Target, a LytTR family transcriptional regulator DNA-binding domain-containing protein from Paenibacillus: MLTVSKDVDGKCGKVDLPIQDILYMSYDRWKERVIIHTFHGVFYQVGTLKFWETLLNNSGCNFLNVDRSNSINMEKVVLMNSVFRVAYFSHDISKDSPKCQIAIRRYEEVAQTLNFFNPNIVFVT

Starting design, a 65-residue minibinder: MSSFKYKNEEEAFREIEREVEELKRILGPSSRLVKEVERIVRRFRDKNPAIAIMFLRSSLVEALQ

Computed backbone of the complex, before any changes:
């Protein structure tokens, strides 16, 4: 379980979130918050992306830094689209489906790491 | 495991054709991105149409951004 804020400023209180529910983490430079992305919405933490990636990886998770502002839970990736360099976390893909952008410079390296980690991921090249 | 709803192979191919035409409408038929998507769709169309459809759906979502 991880305690997270429902909103940027803590005005709506907290949620205790199973760490397995986390699809990816992003950093919002303007809000100065880590954003926790799940199928049930987004939640907020103070601190740095690197800190939370490190903490969760030392707590049994497998997060991978995929660009300056994104850390992806490798266990949750379902599809890698190589044309747009984006990861999806479900098979039924729509406009509202969670997705994580991957840096152009890092895509091949990230795709190789993900393929080694979870060969069931659908890679389309 | 698949959310594949198609009753037969012909229906899947028609859906693929329809969605490729929609992508061309959004990005323009001469788009480099459309050409790349078409190459990948052709590769998977006969082998695993479910993969081709899932990839095409994700490409349509990205094209609309």
């Amino acid at each position: 379980m991880l305690t997270v804020s429902k909103d940027v400023d803590g005005k709506c209180g907290k949620v205790d979130l199973p760490i397995q529910d986390i699809l990816y983490m992003s950093y919002d430079r303007w809000k100065e918050r880590v954003i926790i992305h799940t199928f049930h919405g987004v939640f907020y933490q103070v601190g740095t992306l690197k800190f939370w990636e490190t903490l969760l990886n030392n707590s049994g998770c497998n997060f991978l830094n995929v660009d300056r502002s994104n850390s992806i839970n490798m266990e949750k990736v379902v599809l890698m689209n190589s044309v747009f360099r984006v990861a999806y976390f479900s098979h039924d893909i729509s406009k509202d489906s969670p997705k994580c952008q991957i840096a152009i410079r890092r895509y091949e390296e990230v795709a190789q790491t993900l393929n080694f980690f979870n060969p069931n991921i659908v890679f389309v090249t | 495991m698949s959310s594949f709803k198609y009753k037969n192979e012909e229906e899947a191919f028609r859906e693929i054709e329809r969605e490729v035409e929609e992508l061309k409408r959004i990005l323009g038929p001469s788009s480099r991105l459309v050409k790349e998507v078409e190459r990948i769709v052709r590769r998977f169309r006969d082998k695993n149409p479910a993969i081709a459809i899932m990839f095409l759906r994700s490409s349509l979502v990205e094209a609309l951004q």

The site combined the target's strands and loops from Val78 to Lys99 with its C-terminal tail, Asn120 to Thr125. The binder's second helix lay against target Val83, Phe84 and the end of the tail, while its third ran from Val122 past Asn81 to Tyr88 and Lys99. Below, residues numbered up to 65 are the binder's, and higher ones are the target's. All structures and binding effects were computed, and none was tested experimentally.

## Arg39Glu

Judged against the starting design, Arg39Glu was predicted to diminish binding. Arg39, on helix 2, had only grazed target Thr125. The glutamate found no steady partner, and the binder adopted a different pose. A negative charge may have been unwelcome near the target's C-terminus, though so faint a contact was thin evidence.

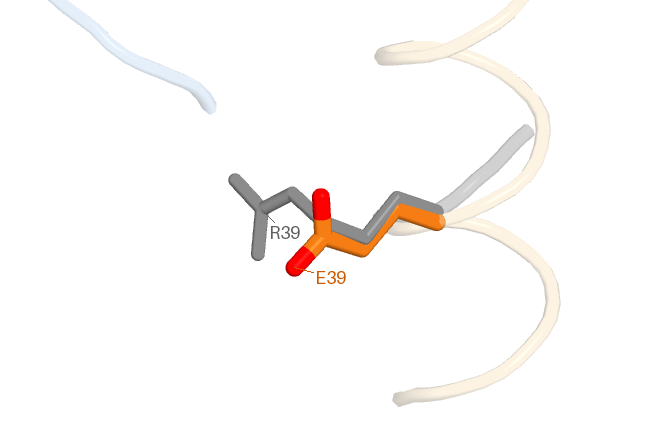
Arg39Glu with the old binder laid onto the new pose, old side chain gray and new orange; target residues, blue in close-ups, are too distant to appear here. Dashes in these pictures mark polar contacts in a single prediction; the text goes by what most predictions agree on, which may be fewer bonds.

## Met54Asn

For Met54Asn, predicted binding was far lower. Met54, on helix 3, had nestled among target Leu79, His91 and Val122, and the mutant could not be placed with confidence. A short, polar amide was probably a poor replacement for a flexible, greasy chain on this largely nonpolar patch.

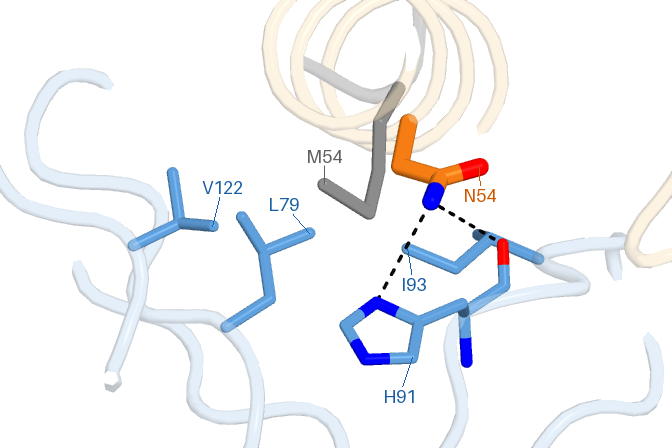
Met54Asn with target Leu79, His91, Ile93 and Val122.

## Ala63Thr

With Ala63Thr on the binder, computed affinity decreased sharply from the start. Ala63, late in helix 3, had just brushed target Phe84. The mutant gave no reliable binding mode, so any explanation was tentative, but threonine is beta-branched and suits a helix less well than alanine.

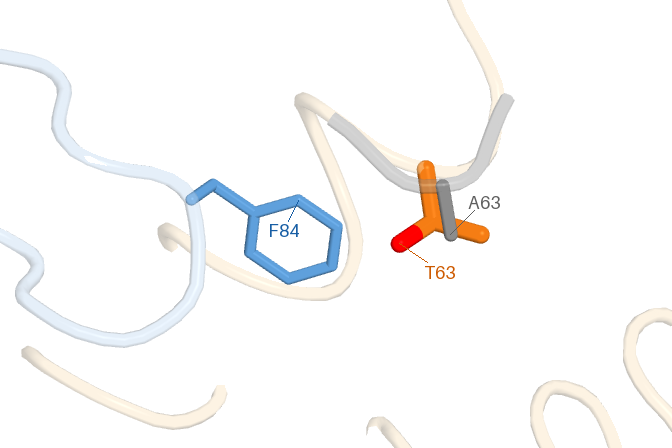
Ala63Thr laid onto the earlier design's pose, beside target Phe84.

## Asn48Leu

Asn48Leu was likely a major setback. Asn48 sat in the loop before helix 3 without a lasting target contact, and the mutant's placement was uncertain, so contacts did not explain the result. Asparagine often caps a helix or stabilizes a turn, and leucine may have removed such support.

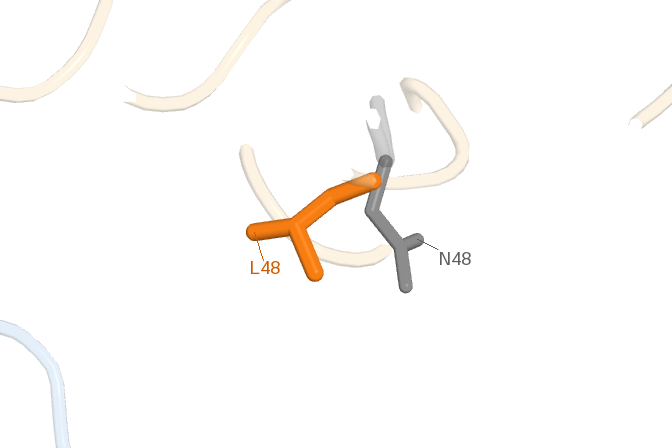
Asn48Leu laid onto the earlier design's pose, with no target residue near enough to draw.

## Leu64Arg

Compared with the starting design, Leu64Arg improved modeled binding, and this mutant became the current lead. Neither side chain, at the end of helix 3, engaged the target steadily, although binder Leu33 gained packing against target Val83. The benefit was presumably indirect, perhaps because arginine suited an exposed position better than leucine.

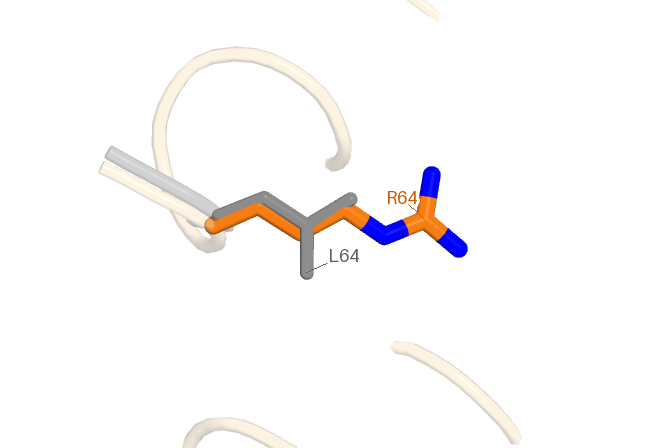
Leu64Arg, with no target residue within drawing distance.

## Met54Phe

For Met54Phe, expected binding was much lower than for the current lead. The ring kept methionine's contacts with target Leu79, His91 and Val122 and added Ile93, while binder Leu33 lost Val83. Together with the asparagine result, this suggested that the patch needed methionine's flexible shape as well as its hydrophobicity.

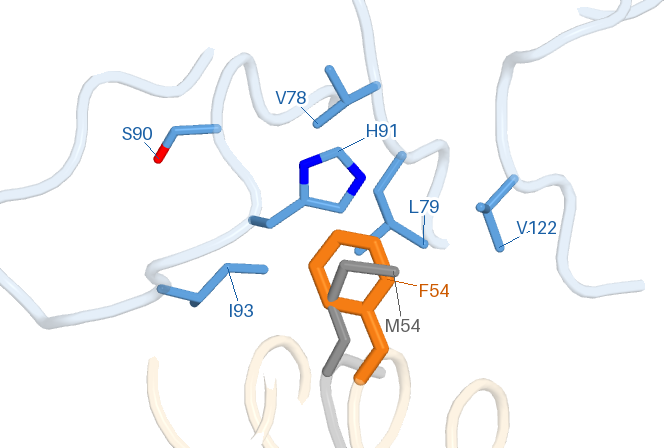
Met54Phe among target Val78, Leu79, Ser90, His91, Ile93 and Val122.

## Ala63Met and Gln65Tyr

With Ala63Met and Gln65Tyr, predicted affinity fell far below the current lead's. Met63 settled against target Phe84, but Tyr65 gave up the terminal glutamine's hydrogen bond to Lys99. On helix 2, Arg39 gained a hydrogen bond to the Thr125 backbone, while Leu33 lost Val83 and Phe84, and Val37 lost Val83. Added bulk near Phe84 may have displaced that helix, though neither substitution was tested alone.

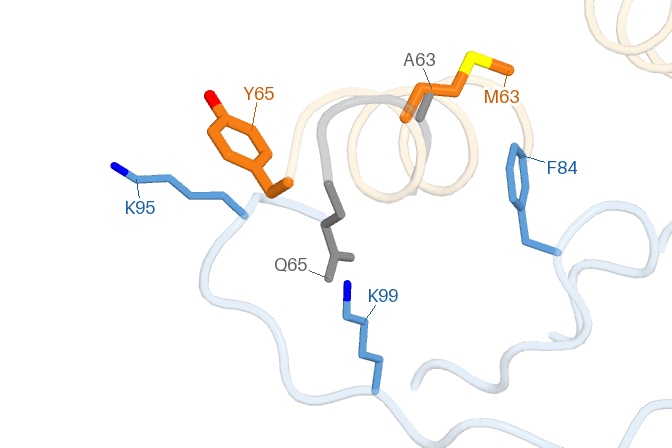
Ala63Met and Gln65Tyr with target Phe84, Lys95 and Lys99.

## Ile40His and Gln65Tyr

Ile40His with Gln65Tyr was predicted to be a step back. On helix 2, His40 preserved isoleucine's packing against target Val124 and Thr125 and added a hydrogen bond to the Thr125 backbone. Tyr65 traded the bond to Lys99 for contact with Lys95, and binder Leu33 slipped off Val83. The new bond apparently did not cover the pair's combined costs.

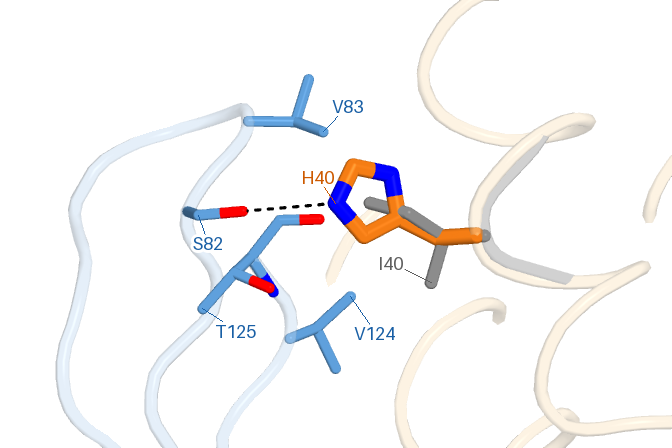
Ile40His with target Ser82, Val83, Val124 and Thr125.

## Phe44Glu and Ala63Ile

Against the current lead, Phe44Glu with Ala63Ile greatly diminished computed binding. Phe44, on helix 2, had rested on target Val124, which glutamate scarcely reached. Ile63 packed against Phe84, but binder Leu33 and Val37 both lost Val83, echoing the Met63 mutant. Either a charge beside valine or crowding at position 63 could have been responsible.

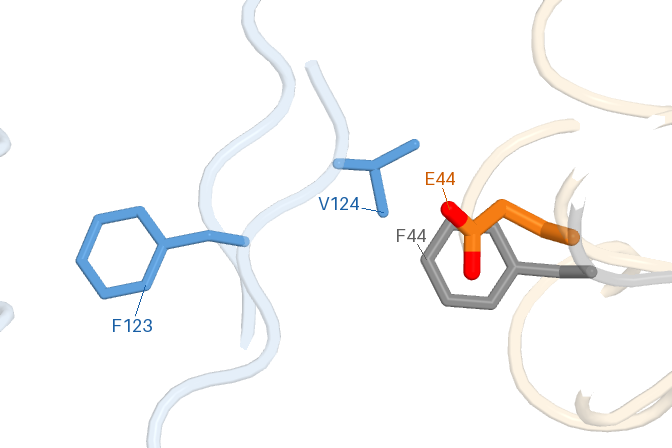
Phe44Glu beside target Phe123 and Val124.

## Arg39Leu and Gln65Leu

For Arg39Leu with Gln65Leu, modeled binding was lower. Position 39 lost its faint contact with target Thr125, and Leu65 merely skimmed Lys99, unable to hydrogen-bond as glutamine had. Binder Met54 also lost Leu79. Both leucines seemed to add greasy surface without finding anything to bury it against.

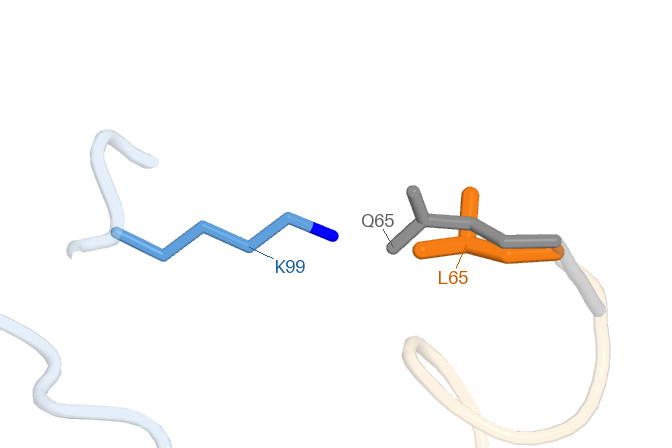
Gln65Leu beside target Lys99.

## Met1Asn and Phe44Asn

With Met1Asn and Phe44Asn, predicted affinity increased, and both joined Arg64 in the current lead. Met1 had touched target His91 in the starting design but no longer did so steadily, and Asn1 had no partner either. Asn44 kept the packing on Val124 and added a hydrogen bond to the Thr125 backbone, while binder Ile51 gained Val124. A neutral amide plausibly suited the tail's exposed backbone, but the credit could not be divided between the substitutions.

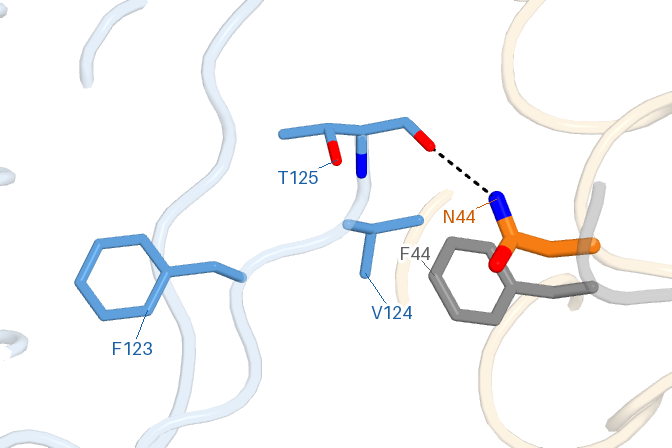
Phe44Asn with target Phe123, Val124 and Thr125.

## Leu27Phe and Phe55Trp

Leu27Phe with Phe55Trp was likely a severe setback. Phe27, on helix 1, turned a glancing contact with target Phe84 into packing, and Trp55, on helix 3, retained Asn81, Val83 and Val124. However, binder Ile40 lost Thr125, and Ile51 lost Val122 and Val124. One or both larger side chains may have levered the binder away from the tail.

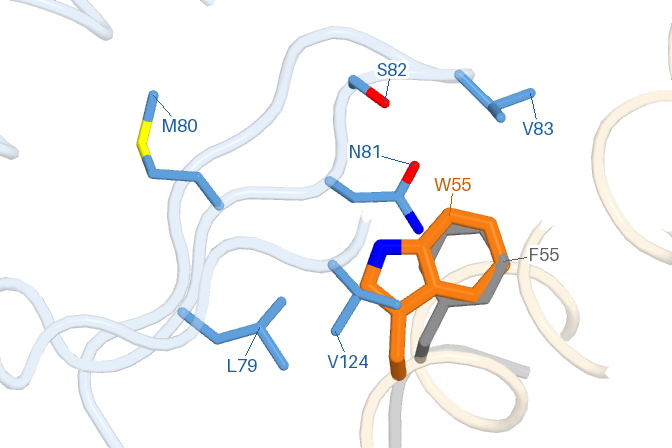
Phe55Trp with target Leu79, Met80, Asn81, Ser82, Val83 and Val124.

## Ile51Arg

Judged against the current lead, Ile51Arg improved predicted binding and was carried forward. Ile51, early in helix 3, had contacted target Val122 and Val124, whereas arginine kept only Val122, so the contacts did not explain the gain. Possibly its aliphatic stem supplied enough packing while its charged tip stayed in water.

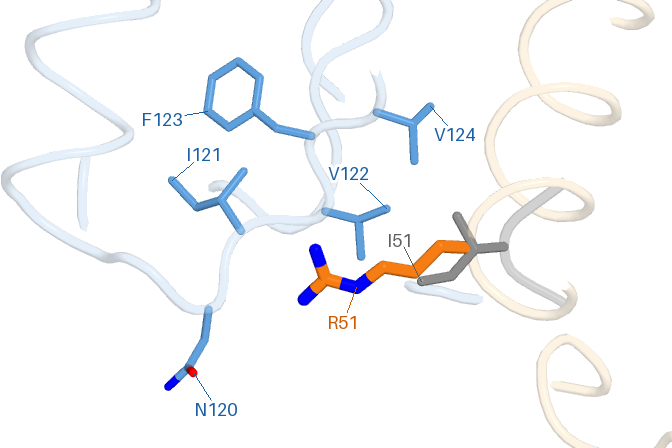
Ile51Arg alongside the target stretch from Asn120 to Val124.

## Ser3Gly and Phe13Leu

For Ser3Gly with Phe13Leu, computed binding held about steady, and the pair was not kept. Position 3, in the N-terminal loop, and position 13, in helix 1, made no persistent target contact before or after, consistent with the neutral result.

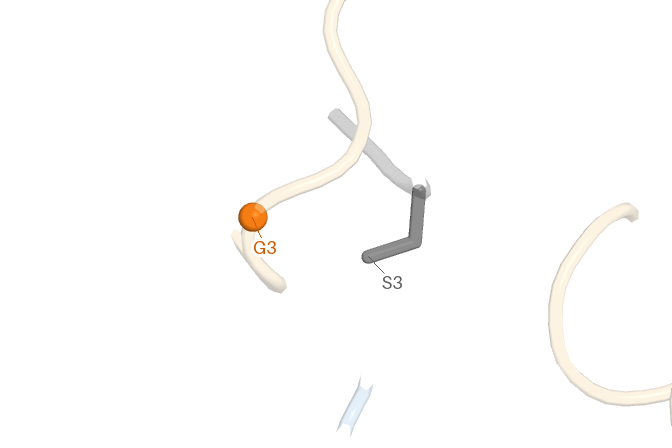
Ser3Gly with the old binder laid onto the new pose and no target residue close enough to show.

## Phe55Met

With Phe55Met, expected affinity dropped steeply relative to the current lead. Methionine reached the same target residues, Asn81, Val83 and Val124, but the surrounding interface loosened: binder Asn44 lost Val124, Arg51 lost Val122 and Ser58 lost Ile93. The rigid phenyl ring probably seated the helices in a way that a flexible chain could not.

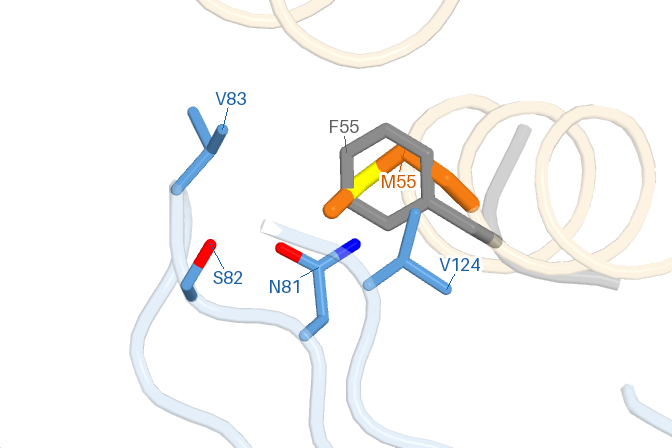
Phe55Met with target Asn81, Ser82, Val83 and Val124.

## Ser59Leu

Ser59Leu was predicted to be a large step backward. Ser59, on helix 3, had hydrogen-bonded to target Asn81 while tucked against Phe84, and the mutant yielded no trustworthy pose. Leucine lacked the hydroxyl for that bond and was probably too large for the space.

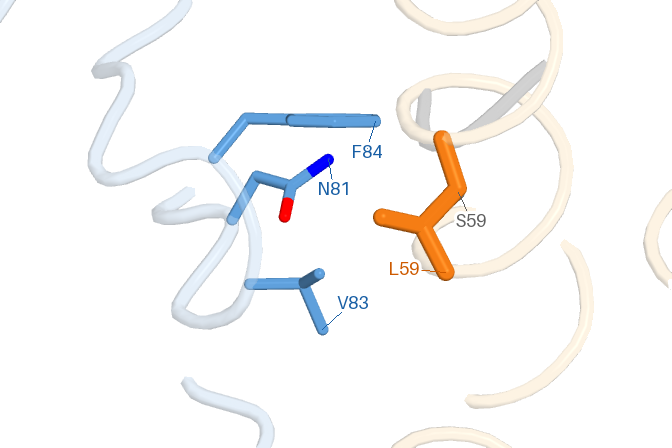
Ser59Leu with target Asn81, Val83 and Phe84.

## Ile40Glu and Gln65Lys

Compared with the current lead, Ile40Glu with Gln65Lys strongly diminished modeled binding. Isoleucine's packing on target Val124 and Thr125 gave way to marginal contacts with Ser82 and Thr125. Gln65 had by now only brushed Lys95 and Lys99, and its replacement put a positive charge near Lys99. Binder Asn44 also lost Val124, and Glu62 lost Val86. Lost packing and charge repulsion could both have contributed.

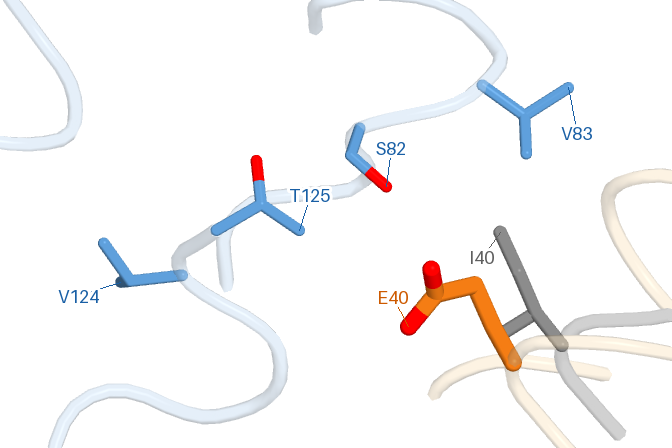
Ile40Glu with target Ser82, Val83, Val124 and Thr125.

## Leu33Gly and Phe55Ile

For Leu33Gly with Phe55Ile, predicted binding was far lower. Leu33, on helix 2, had covered target Val83 and Phe84, whereas glycine hardly reached Val83. Ile55 kept Asn81 and Val124 but lost Val83, and binder Glu62 lost Val86. Both substitutions took cover away from Val83, a plausible shared cause, and glycine may also have weakened the helix.

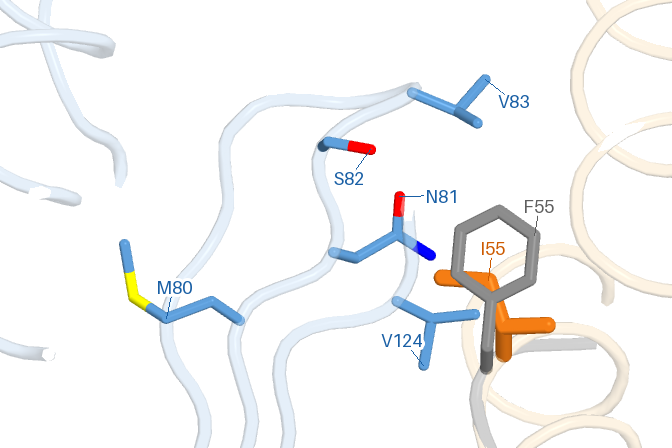
Phe55Ile with target Met80, Asn81, Ser82, Val83 and Val124.

## The final design and what the predictions favored

The best design was the Ile51Arg mutant, which also carried Met1Asn, Phe44Asn and Leu64Arg. It had a confidently modeled interface and was predicted to bind far better than the start.

Final sequence: NSSFKYKNEEEAFREIEREVEELKRILGPSSRLVKEVERIVRRNRDKNPARAIMFLRSSLVEARQ

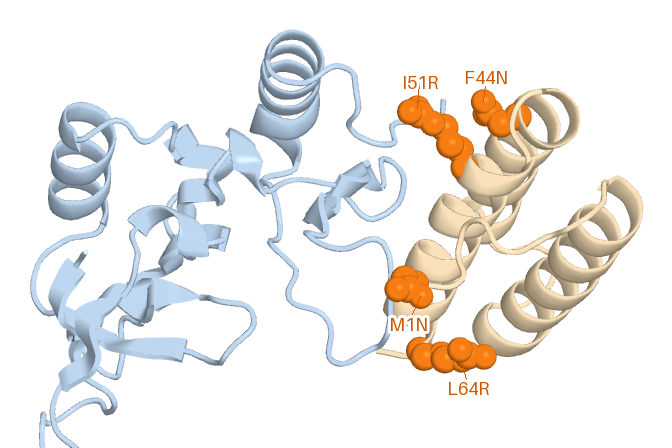
The final complex, target pale blue and binder pale orange, with side chains that differ from the start as orange spheres.

The predictions favored a closely fitted hydrophobic center. Binder Leu33, Glu36 and Val37 packed around target Val83, with Leu33 also covering Phe84, and Ile40 lay on Val124 and Thr125. Position 54 did best as a flexible methionine against His91 and Val122, and position 55 as a phenylalanine spanning Asn81, Val83 and Val124. Beside them were the polar anchors: small serines at 58 and 59 hydrogen-bonded to target Asn81, and Glu62 bonded to Tyr88 and formed a salt bridge with Lys99. Val61 added packing on Ile93 and Ser94.

Around that center, the predictions favored polar residues in particular places: arginine at 51 and 64, and asparagine at 44, introduced together with Asn1. Asn44 still packed on target Val124 in the final model, although its hydrogen bond was no longer seen.

They disfavored replacing Arg39, Asn48, Met54, Phe55 or Ser59, and enlarging Ala63. Mostly on the evidence of paired substitutions, they also argued against glutamate facing the target's tail and lysine beside Lys99. Bulkier side chains in the center often gained a local contact while others disappeared, so the predictions favored keeping both helices seated on Val83, Phe84 and the tail over adding any single contact.